Reading a small helical binder against an XRE-family regulator

Near the end of the target's chain, a phenylalanine on a helix offers its broad, greasy ring to the binder. The target is a putative transcriptional regulator of the XRE family from bacteria, or possibly one domain of it; such proteins typically grip DNA through a helix-turn-helix. Every structure and every binding outcome described here is a computer prediction, and nothing has been measured.

Target sequence: MMAYANKAFDAFTVKLGRKIQELREAKGYSQEKLAYLSDLDRVSIGYIEQGRRSPKLSTLFVLAKQLDVSVADFFTGL
Starting binder sequence: QKASAAELLFKFYKKFAELLDEYTKKGASKKLLKEAKEFWSDFQKEFSKFEDLDEDQADQKRELAEAIKKLIEKMEKAQ

Backbone model:
């Protein structure tokens, strides 16, 4: 059975996910609440934050809106 | 080239996000439009080197391409 971790991950995907996690936690949102507000499943938020899934640009716009930040804020320091 | 497709996508995501942020804060300008067109040219050149994008990466590339073209169009109409 194919493992979920067969996609390549890189340092930028991991750092982006950690930034999204940081901003979510600063907003006081659980992964479940952010997923609900963004019309995403909670597993997707988990994978994005762990750097296991690279978010689409449209996903970043939705997350930025719900977290009350700009998309550029996800890339600060990267 | 040594950069992976994933690294290239995130590099261009970051540059697009910065262009959009400046546009949102300050509006169109000749300088910003020139930067956006140079970004589009670089984007096309760098991604022409890849033949092995997976389905998700190809979708990301397509989505970003449409976003930057739309931004350039908006700035051109404001000029």
């Amino acid at each position: 059975m194919m493992a979920y971790a067969n996609k390549a991950f890189d340092a930028f995907t991991v750092k982006l996910g950690r930034k999204i996690q940081e901003l979510r936690e600063a907003k006081g949102y659980s992964q479940e609440k952010l997923a609900y507000l963004s019309d995403l499943d909670r597993v997707s938020i988990g994978y994005i934050e762990q750097g296991r899934r690279s978010p689409k640009l449209s996903t970043l716009f939705v997350l930025a809106k719900q977290l009350d930040v700009s998309v550029a804020d996800f890339f600060t320091g990267l | 080239q040594k950069a992976s497709a994933a690294e290239l996508l995130f590099k261009f995501y970051k540059k697009f996000a910065e262009l959009l942020d400046e546009y949102t804060k300050k509006g169109a300008s000749k300088k910003l439009l020139k930067e956006a067109k140079e970004f589009w040219s670089d984007f096309q050149k760098e991604f022409s080197k890849f033949e092995d994008l997976d389905e998700d990466q190809a979708d990301q590339k397509r989505e970003l391409a449409e976003a930057i073209k739309k931004l350039i169009e908006k700035m051109e109409k404001a000029q």

That phenylalanine is the target's Phe75. Around it lie more nonpolar side chains, among them Phe12, Leu16, Leu57, Leu60, Phe61 and Val71, while a loop running through Ser54, Pro55 and Lys56 adds polar groups at the edge. The binder is a 79-residue minibinder. Its helix 1 lies over the greasy part, with Phe10, Tyr13, Lys14, Phe16 and Ala17 all in contact, and its helix 3 brings Gln60 and Glu63 to the loop and the start of the next target helix. Each round below edits the working design, meaning the best one so far.

The first round makes the edit Lys14Ile. In helix 1 of the binder, Lys14 lies along the target's Phe75 and hydrogen-bonds to the backbone of Leu78. It seems that Lys14Ile, when placed in the working design, is strongly unfavorable to predicted binding, so the starting design stays. The model gives no trustworthy placement for Ile14, but isoleucine cannot make the lysine's side-chain hydrogen bond, which probably matters here.

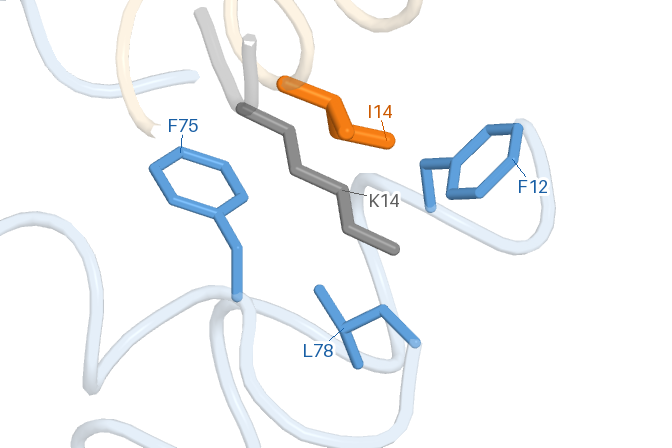
Close-up of the binder edit Lys14Ile, with the old side chain in gray, the new one in orange and the target's Phe12, Phe75 and Leu78 in blue. Here and below, any dashes link polar atoms that lie close in one sampled model; the text counts only contacts that most of the models share.

The next round pairs two edits, Ala6Asn/Ser41Lys. Ala6, early in helix 1, only grazes the target's Asp10, and Ser41, in helix 2, has no lasting contact with the target. As a variant of the working design, Ala6Asn/Ser41Lys is predicted to be a stronger binder of the target, and both edits are carried forward. Asn6 now hydrogen-bonds to Asp10 and Thr13, while Lys41 still touches nothing. A polar side chain beside polar neighbors is a plausible source of the gain, but the pair was not separated, and some contacts from Lys14, Ala17 and Asp21 disappear.

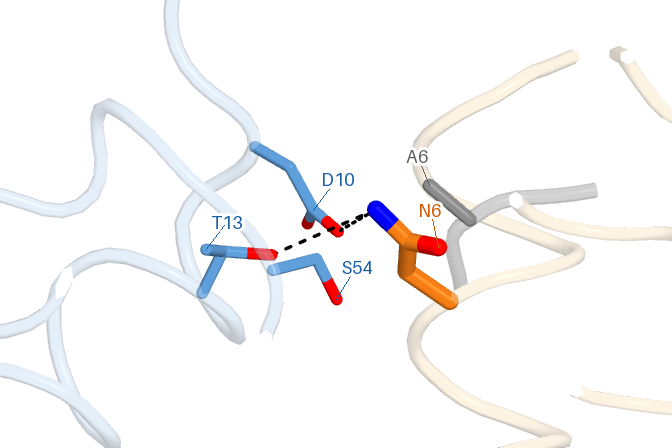
Close-up of the binder edit Ala6Asn, with the target's Asp10, Thr13 and Ser54.

Now come Phe16Leu/Glu63Asn. Phe16 in helix 1 sits against the target's Leu57 and Phe61. Glu63 in helix 3 packs along Lys56, Leu57 and Ser58, and hydrogen-bonds to the backbone of Leu57 and Ser58 and to Ser58 itself. It is through Phe16Leu/Glu63Asn that the binder is modified, and its predicted affinity for the target falls steeply. The working design is kept. Neither new residue has a reliable modelled position. Leucine is smaller than phenylalanine and asparagine lacks glutamate's charge, so either change could contribute.

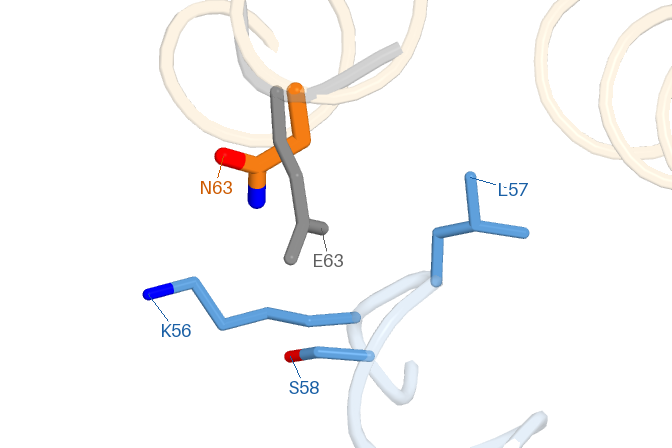
Close-up of the binder edit Glu63Asn, laid onto the earlier design's pose, with the target's Lys56, Leu57 and Ser58.

Further along helix 1, the edit is Leu20Phe. Leu20 packs against the target's Phe61. The modeled complex suggests that Leu20Phe, versus the working design, does not noticeably change binding to the target, and the edit is not adopted. Phe20 meets the same Phe61, and since both side chains are large and nonpolar, the swap is probably easy to absorb.

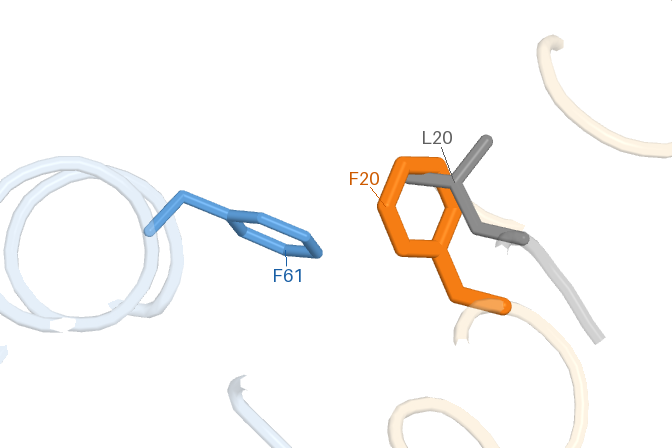
Close-up of the binder edit Leu20Phe, with the target's Phe61.

The following round tries Lys11Leu. Lys11 is in helix 1 but has no lasting contact with the target. It seems that Lys11Leu, when placed in the working design, is unfavorable to predicted binding, and the design stays as it was. Leu11 makes no contact either. Some neighbors even regain contacts, such as Lys14 with the backbone of Leu78, so the interface does not explain the loss.

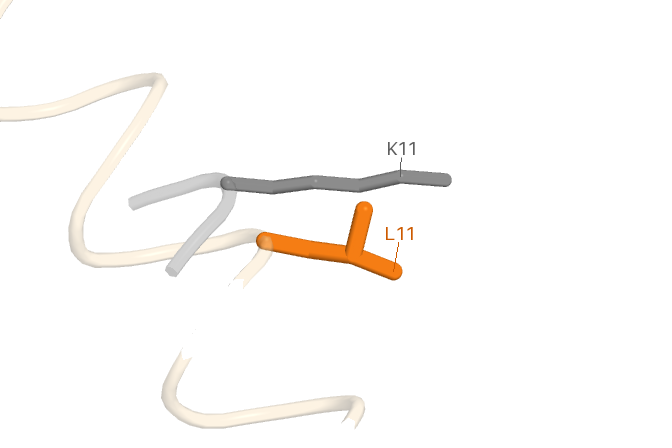
Close-up of the binder edit Lys11Leu, with no target residue near enough to be drawn.

Two edits away from the interface come next, Ala3Leu/Lys41Ser. Ala3 is in the loop before helix 1 and Lys41 is in helix 2, and neither holds on to the target. As a variant of the working design, Ala3Leu/Lys41Ser is predicted to be a weaker binder of the target, and it is set aside. The new residues make no contacts of their own. Asn6 loses its bond to Thr13 and Gln60 its packing on Lys56, but which edit is responsible stays open.

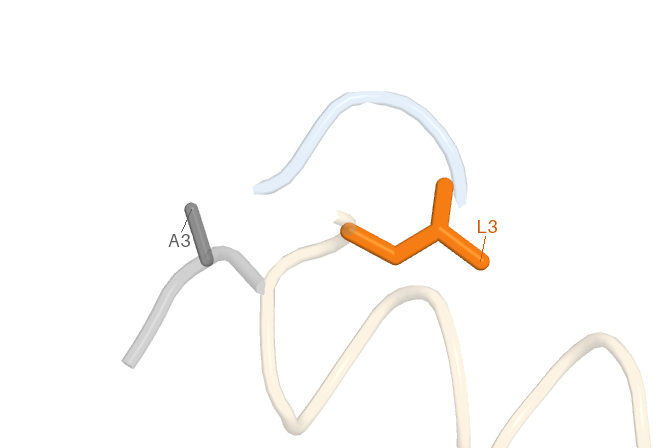
Close-up of the binder edit Ala3Leu, with the old binder laid onto the new pose and no target residue near enough to be drawn.

Attention returns to the greasy patch with Phe10His. Phe10 touches the target's Phe12, Thr13, Leu16 and Phe75. It is through Phe10His that the binder is modified, and its predicted affinity for the target drops sharply. The working design stands. His10 keeps only Phe12. Histidine is aromatic too, but smaller and more polar, which likely suits this nonpolar pocket poorly.

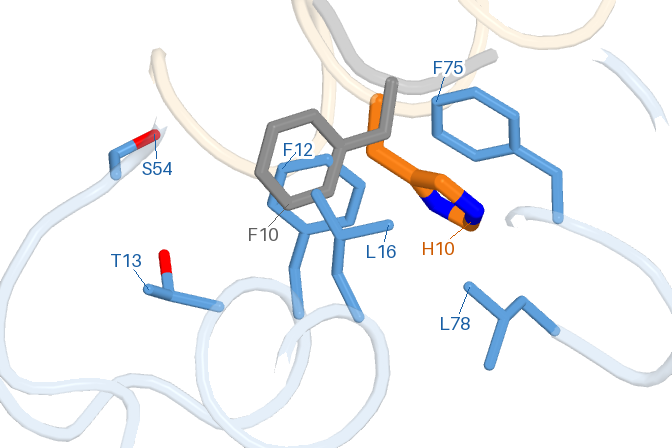
Close-up of the binder edit Phe10His, with the target's Phe12, Thr13, Leu16, Ser54, Phe75 and Leu78.

The pair Ala3Tyr/Glu63Gly follows. Ala3 still touches nothing, and Glu63 still has its packing and hydrogen bonds at Lys56, Leu57 and Ser58. The modeled complex suggests that Ala3Tyr/Glu63Gly, versus the working design, greatly loosens binding to the target, so neither edit is kept. Tyr3 finds no contact and Gly63 loses all of Glu63's. Glycine has no side chain to replace them, a likely cause, though Tyr3 may contribute.

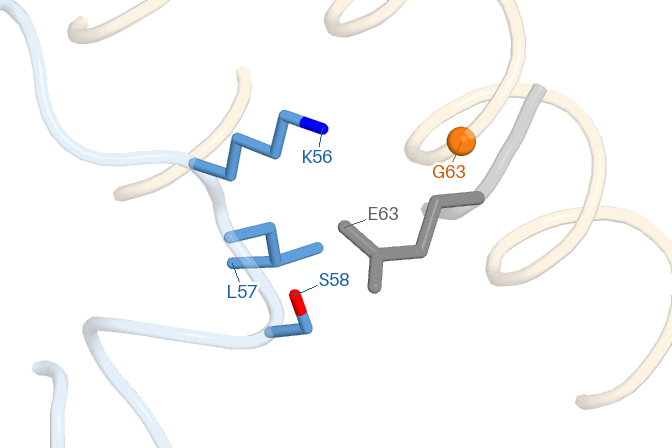
Close-up of the binder edit Glu63Gly, with the target's Lys56, Leu57 and Ser58.

Next is Ala3Val/Glu7Arg. Ala3 is free of the target, while Glu7, in helix 1, leans on the target's Phe12. It seems that Ala3Val/Glu7Arg, when placed in the working design, is inconsequential for predicted binding, and the design is unchanged. Val3 makes no contact, and Arg7 still rests on Phe12. Arginine's long side chain can evidently cover the same ring in the model.

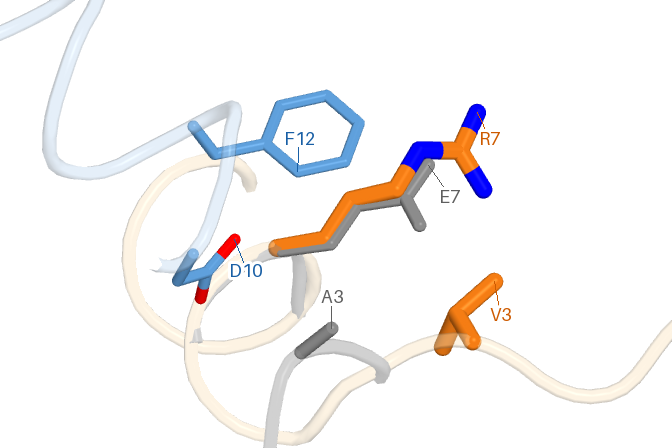
Close-up of the binder edits Glu7Arg and Ala3Val, with the target's Asp10 and Phe12.

Ala3Val is then tried alone, again at a loop residue without a target contact. As a variant of the working design, Ala3Val is predicted to be a weaker binder of the target, and it is dropped. Val3 touches nothing, and the only contact lost is Asn6's bond to Thr13, too little to explain the result with confidence. Beside the previous round, this hints that Arg7 offsets some of the cost of Val3.

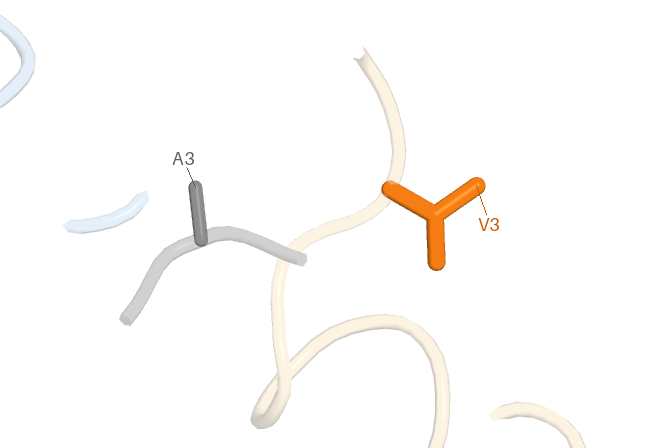
Close-up of the binder edit Ala3Val, with the old binder laid onto the new pose and no target residue near enough to be drawn.

Two helix 1 residues change together in Glu7Met/Phe10Leu. Glu7 rests on the target's Phe12, and Phe10 spans Phe12, Thr13, Leu16 and Phe75. It is through Glu7Met/Phe10Leu that the binder is modified, and its predicted affinity for the target falls. The working design remains. Met7 has no lasting contact, and Leu10 keeps Phe12 and Thr13 but loses Leu16 and Phe75. Leucine is nonpolar but smaller than phenylalanine, which may explain part of the loss.

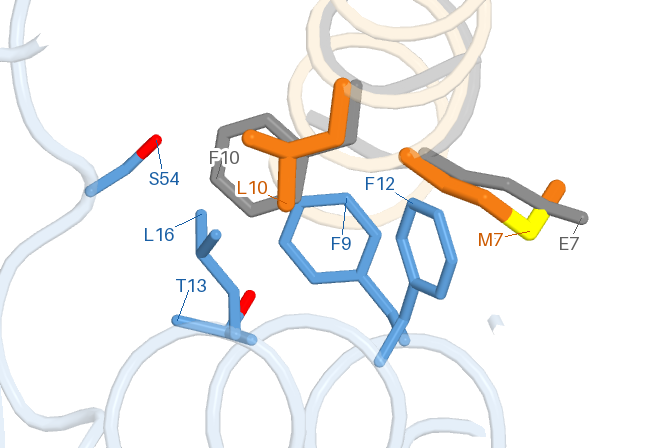
Close-up of the binder edits Phe10Leu and Glu7Met, with the old binder laid onto the new pose and the target's Phe9, Phe12, Thr13, Leu16 and Ser54.

The edits Asp21Gln/Glu63Leu come next. Asp21, in helix 1, brushes the target's Ser70, and Glu63 holds its usual place at Lys56, Leu57 and Ser58. The modeled complex suggests that Asp21Gln/Glu63Leu, versus the working design, loosens binding to the target by a wide margin, and both are rejected. No dependable pose exists for either new residue. Leucine cannot form Glu63's side-chain hydrogen bonds, a probable factor, though Gln21 is not ruled out.

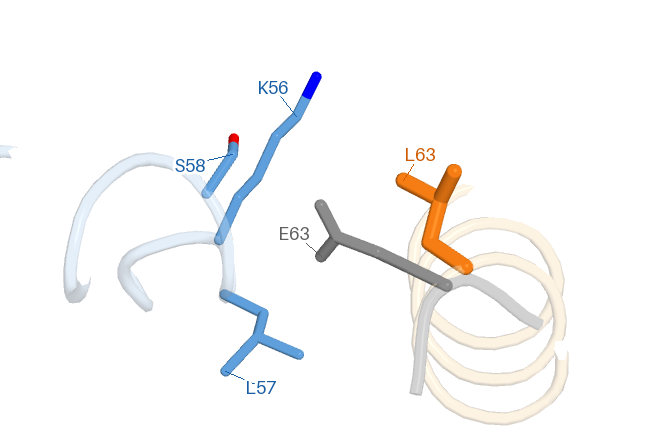
Close-up of the binder edit Glu63Leu, with the target's Lys56, Leu57 and Ser58.

At the middle of helix 1, the edit is Tyr13Lys. Tyr13 packs against the target's Leu57, Leu60 and Phe75. It seems that Tyr13Lys, when placed in the working design, is favorable to predicted binding, and it is carried forward. Lys13 hydrogen-bonds to Ser54 and to the backbone of Pro55. Phe10 also gains Leu78, and Lys14 recovers its bond to that residue's backbone. A long, charged side chain probably suits this polar loop better than a ring does.

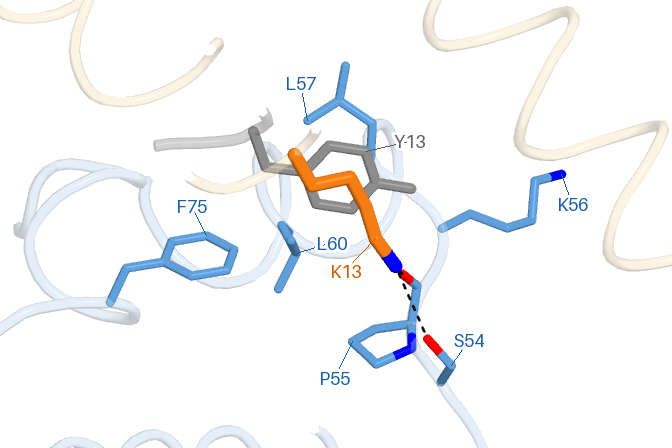
Close-up of the binder edit Tyr13Lys, with the target's Ser54, Pro55, Lys56, Leu57, Leu60 and Phe75.

Position 6 is revisited with Asn6Phe. In the new working design, Asn6 sits against the target's Phe9. As a variant of the working design, Asn6Phe is predicted to be an about equally effective binder of the target, so Asn6 stays. Phe6 packs on Ser54 instead. One modest contact replaces another, which fits the flat result.

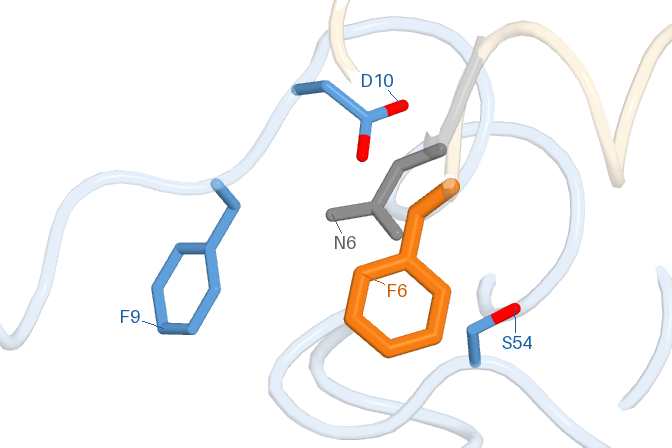
Close-up of the binder edit Asn6Phe, with the target's Phe9, Asp10 and Ser54.

In helix 3, the edit is Gln60Leu. Gln60 hydrogen-bonds to the backbone of the target's Ser54 and packs on Lys56. It is through Gln60Leu that the binder is modified, and its predicted affinity for the target falls heavily. The edit is discarded. Leu60 still packs on Lys56, but its nonpolar side chain cannot hydrogen-bond to the loop, the likeliest reason for the loss.

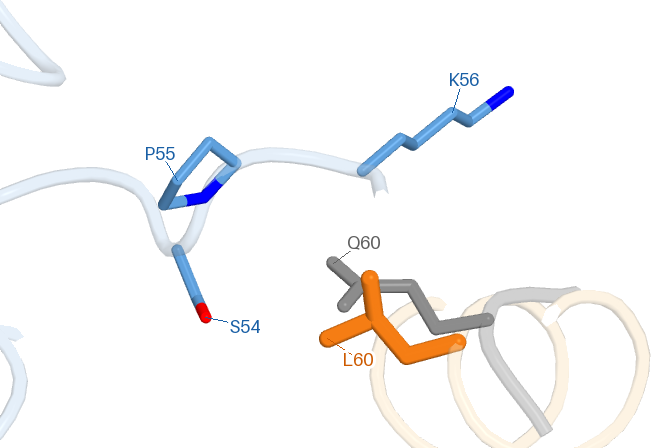
Close-up of the binder edit Gln60Leu, with the target's Ser54, Pro55 and Lys56.

Leu20Phe now returns with a partner, as Phe12Ala/Leu20Phe. The binder's own Phe12 has no lasting contact with the target, and Leu20 packs on the target's Phe61. The modeled complex suggests that Phe12Ala/Leu20Phe, versus the working design, tightens binding to the target, and both edits are carried forward. Ala12 touches nothing and Phe20 still meets Phe61, so the contacts do not explain the gain. Leu20Phe alone made little difference in an earlier working design, but Phe12Ala has not been tried by itself.

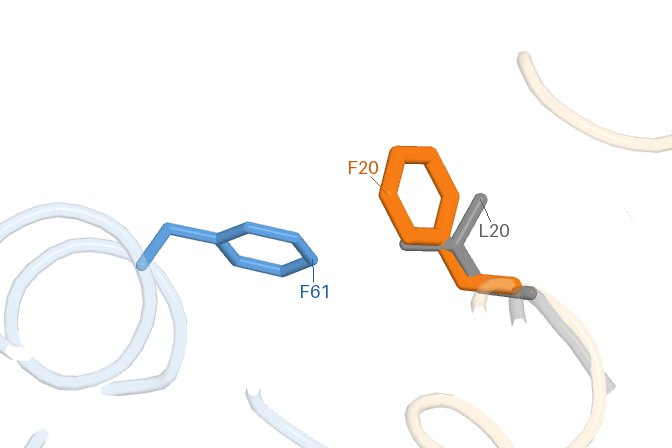
Close-up of the binder edit Leu20Phe, with the target's Phe61.

Lys14Ile also returns, as Lys14Ile/Asp59Tyr. Lys14 has its packing on Phe75 and its bond to the backbone of Leu78, and Asp59, in helix 3, forms a salt bridge with the target's Lys56. It seems that Lys14Ile/Asp59Tyr, when placed in the working design, is unfavorable to predicted binding, and the design is left alone. Ile14 still packs on Phe75 but loses the hydrogen bond, and Tyr59 packs on Lys56 without the salt bridge. Either loss could weaken the fit.

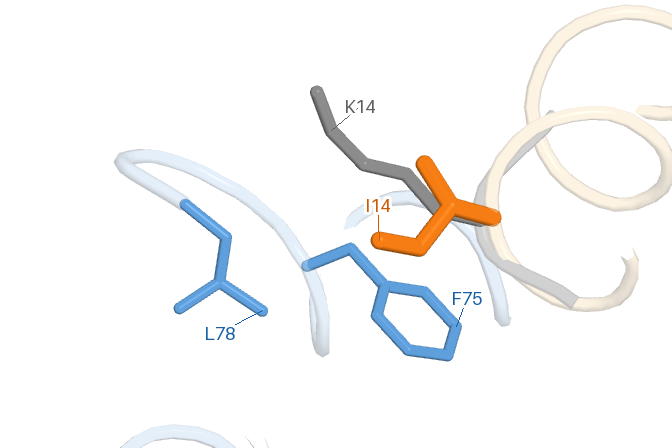
Close-up of the binder edit Lys14Ile, with the target's Phe75 and Leu78.

The overall best is therefore the starting design with Ala6Asn, Phe12Ala, Tyr13Lys, Leu20Phe and Ser41Lys, predicted to bind far better than the start.

Best binder sequence: QKASANELLFKAKKKFAELFDEYTKKGASKKLLKEAKEFWKDFQKEFSKFEDLDEDQADQKRELAEAIKKLIEKMEKAQ

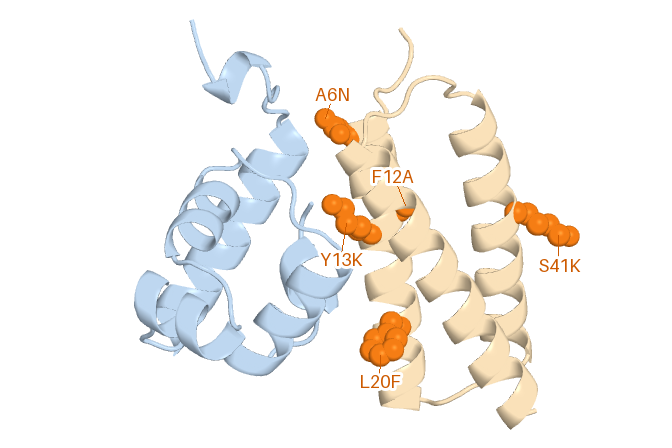
The whole final complex, with the target in pale blue, the binder in pale orange and the side chains that differ from the start as orange spheres.

What does this target want from a binder? The predictions favor a large, nonpolar aromatic at position 10, where Phe10 reaches the target's Phe12, Leu16, Phe75 and Leu78; histidine does much worse, and leucine does worse in a pair. Position 14 favors a lysine, which covers Phe75 and still bonds to the backbone of Leu78. Position 13 favors a lysine that can reach Ser54 and Pro55. At position 20, leucine or phenylalanine can cover Phe61.

In helix 3, the predictions favor a glutamine at position 60 for the Ser54 backbone and a glutamate at 63 for Leu57 and Ser58. Asparagine, glycine and leucine at 63 all accompany large predicted losses, though always with a second edit. Phe16 and Asp59 look useful, but each was changed only in a pair.

The predictions advise against trading these polar side chains for greasy ones, or shrinking Phe10. They also advise care away from the interface: Lys11Leu and Ala3Val each cost predicted affinity without a contact to explain it.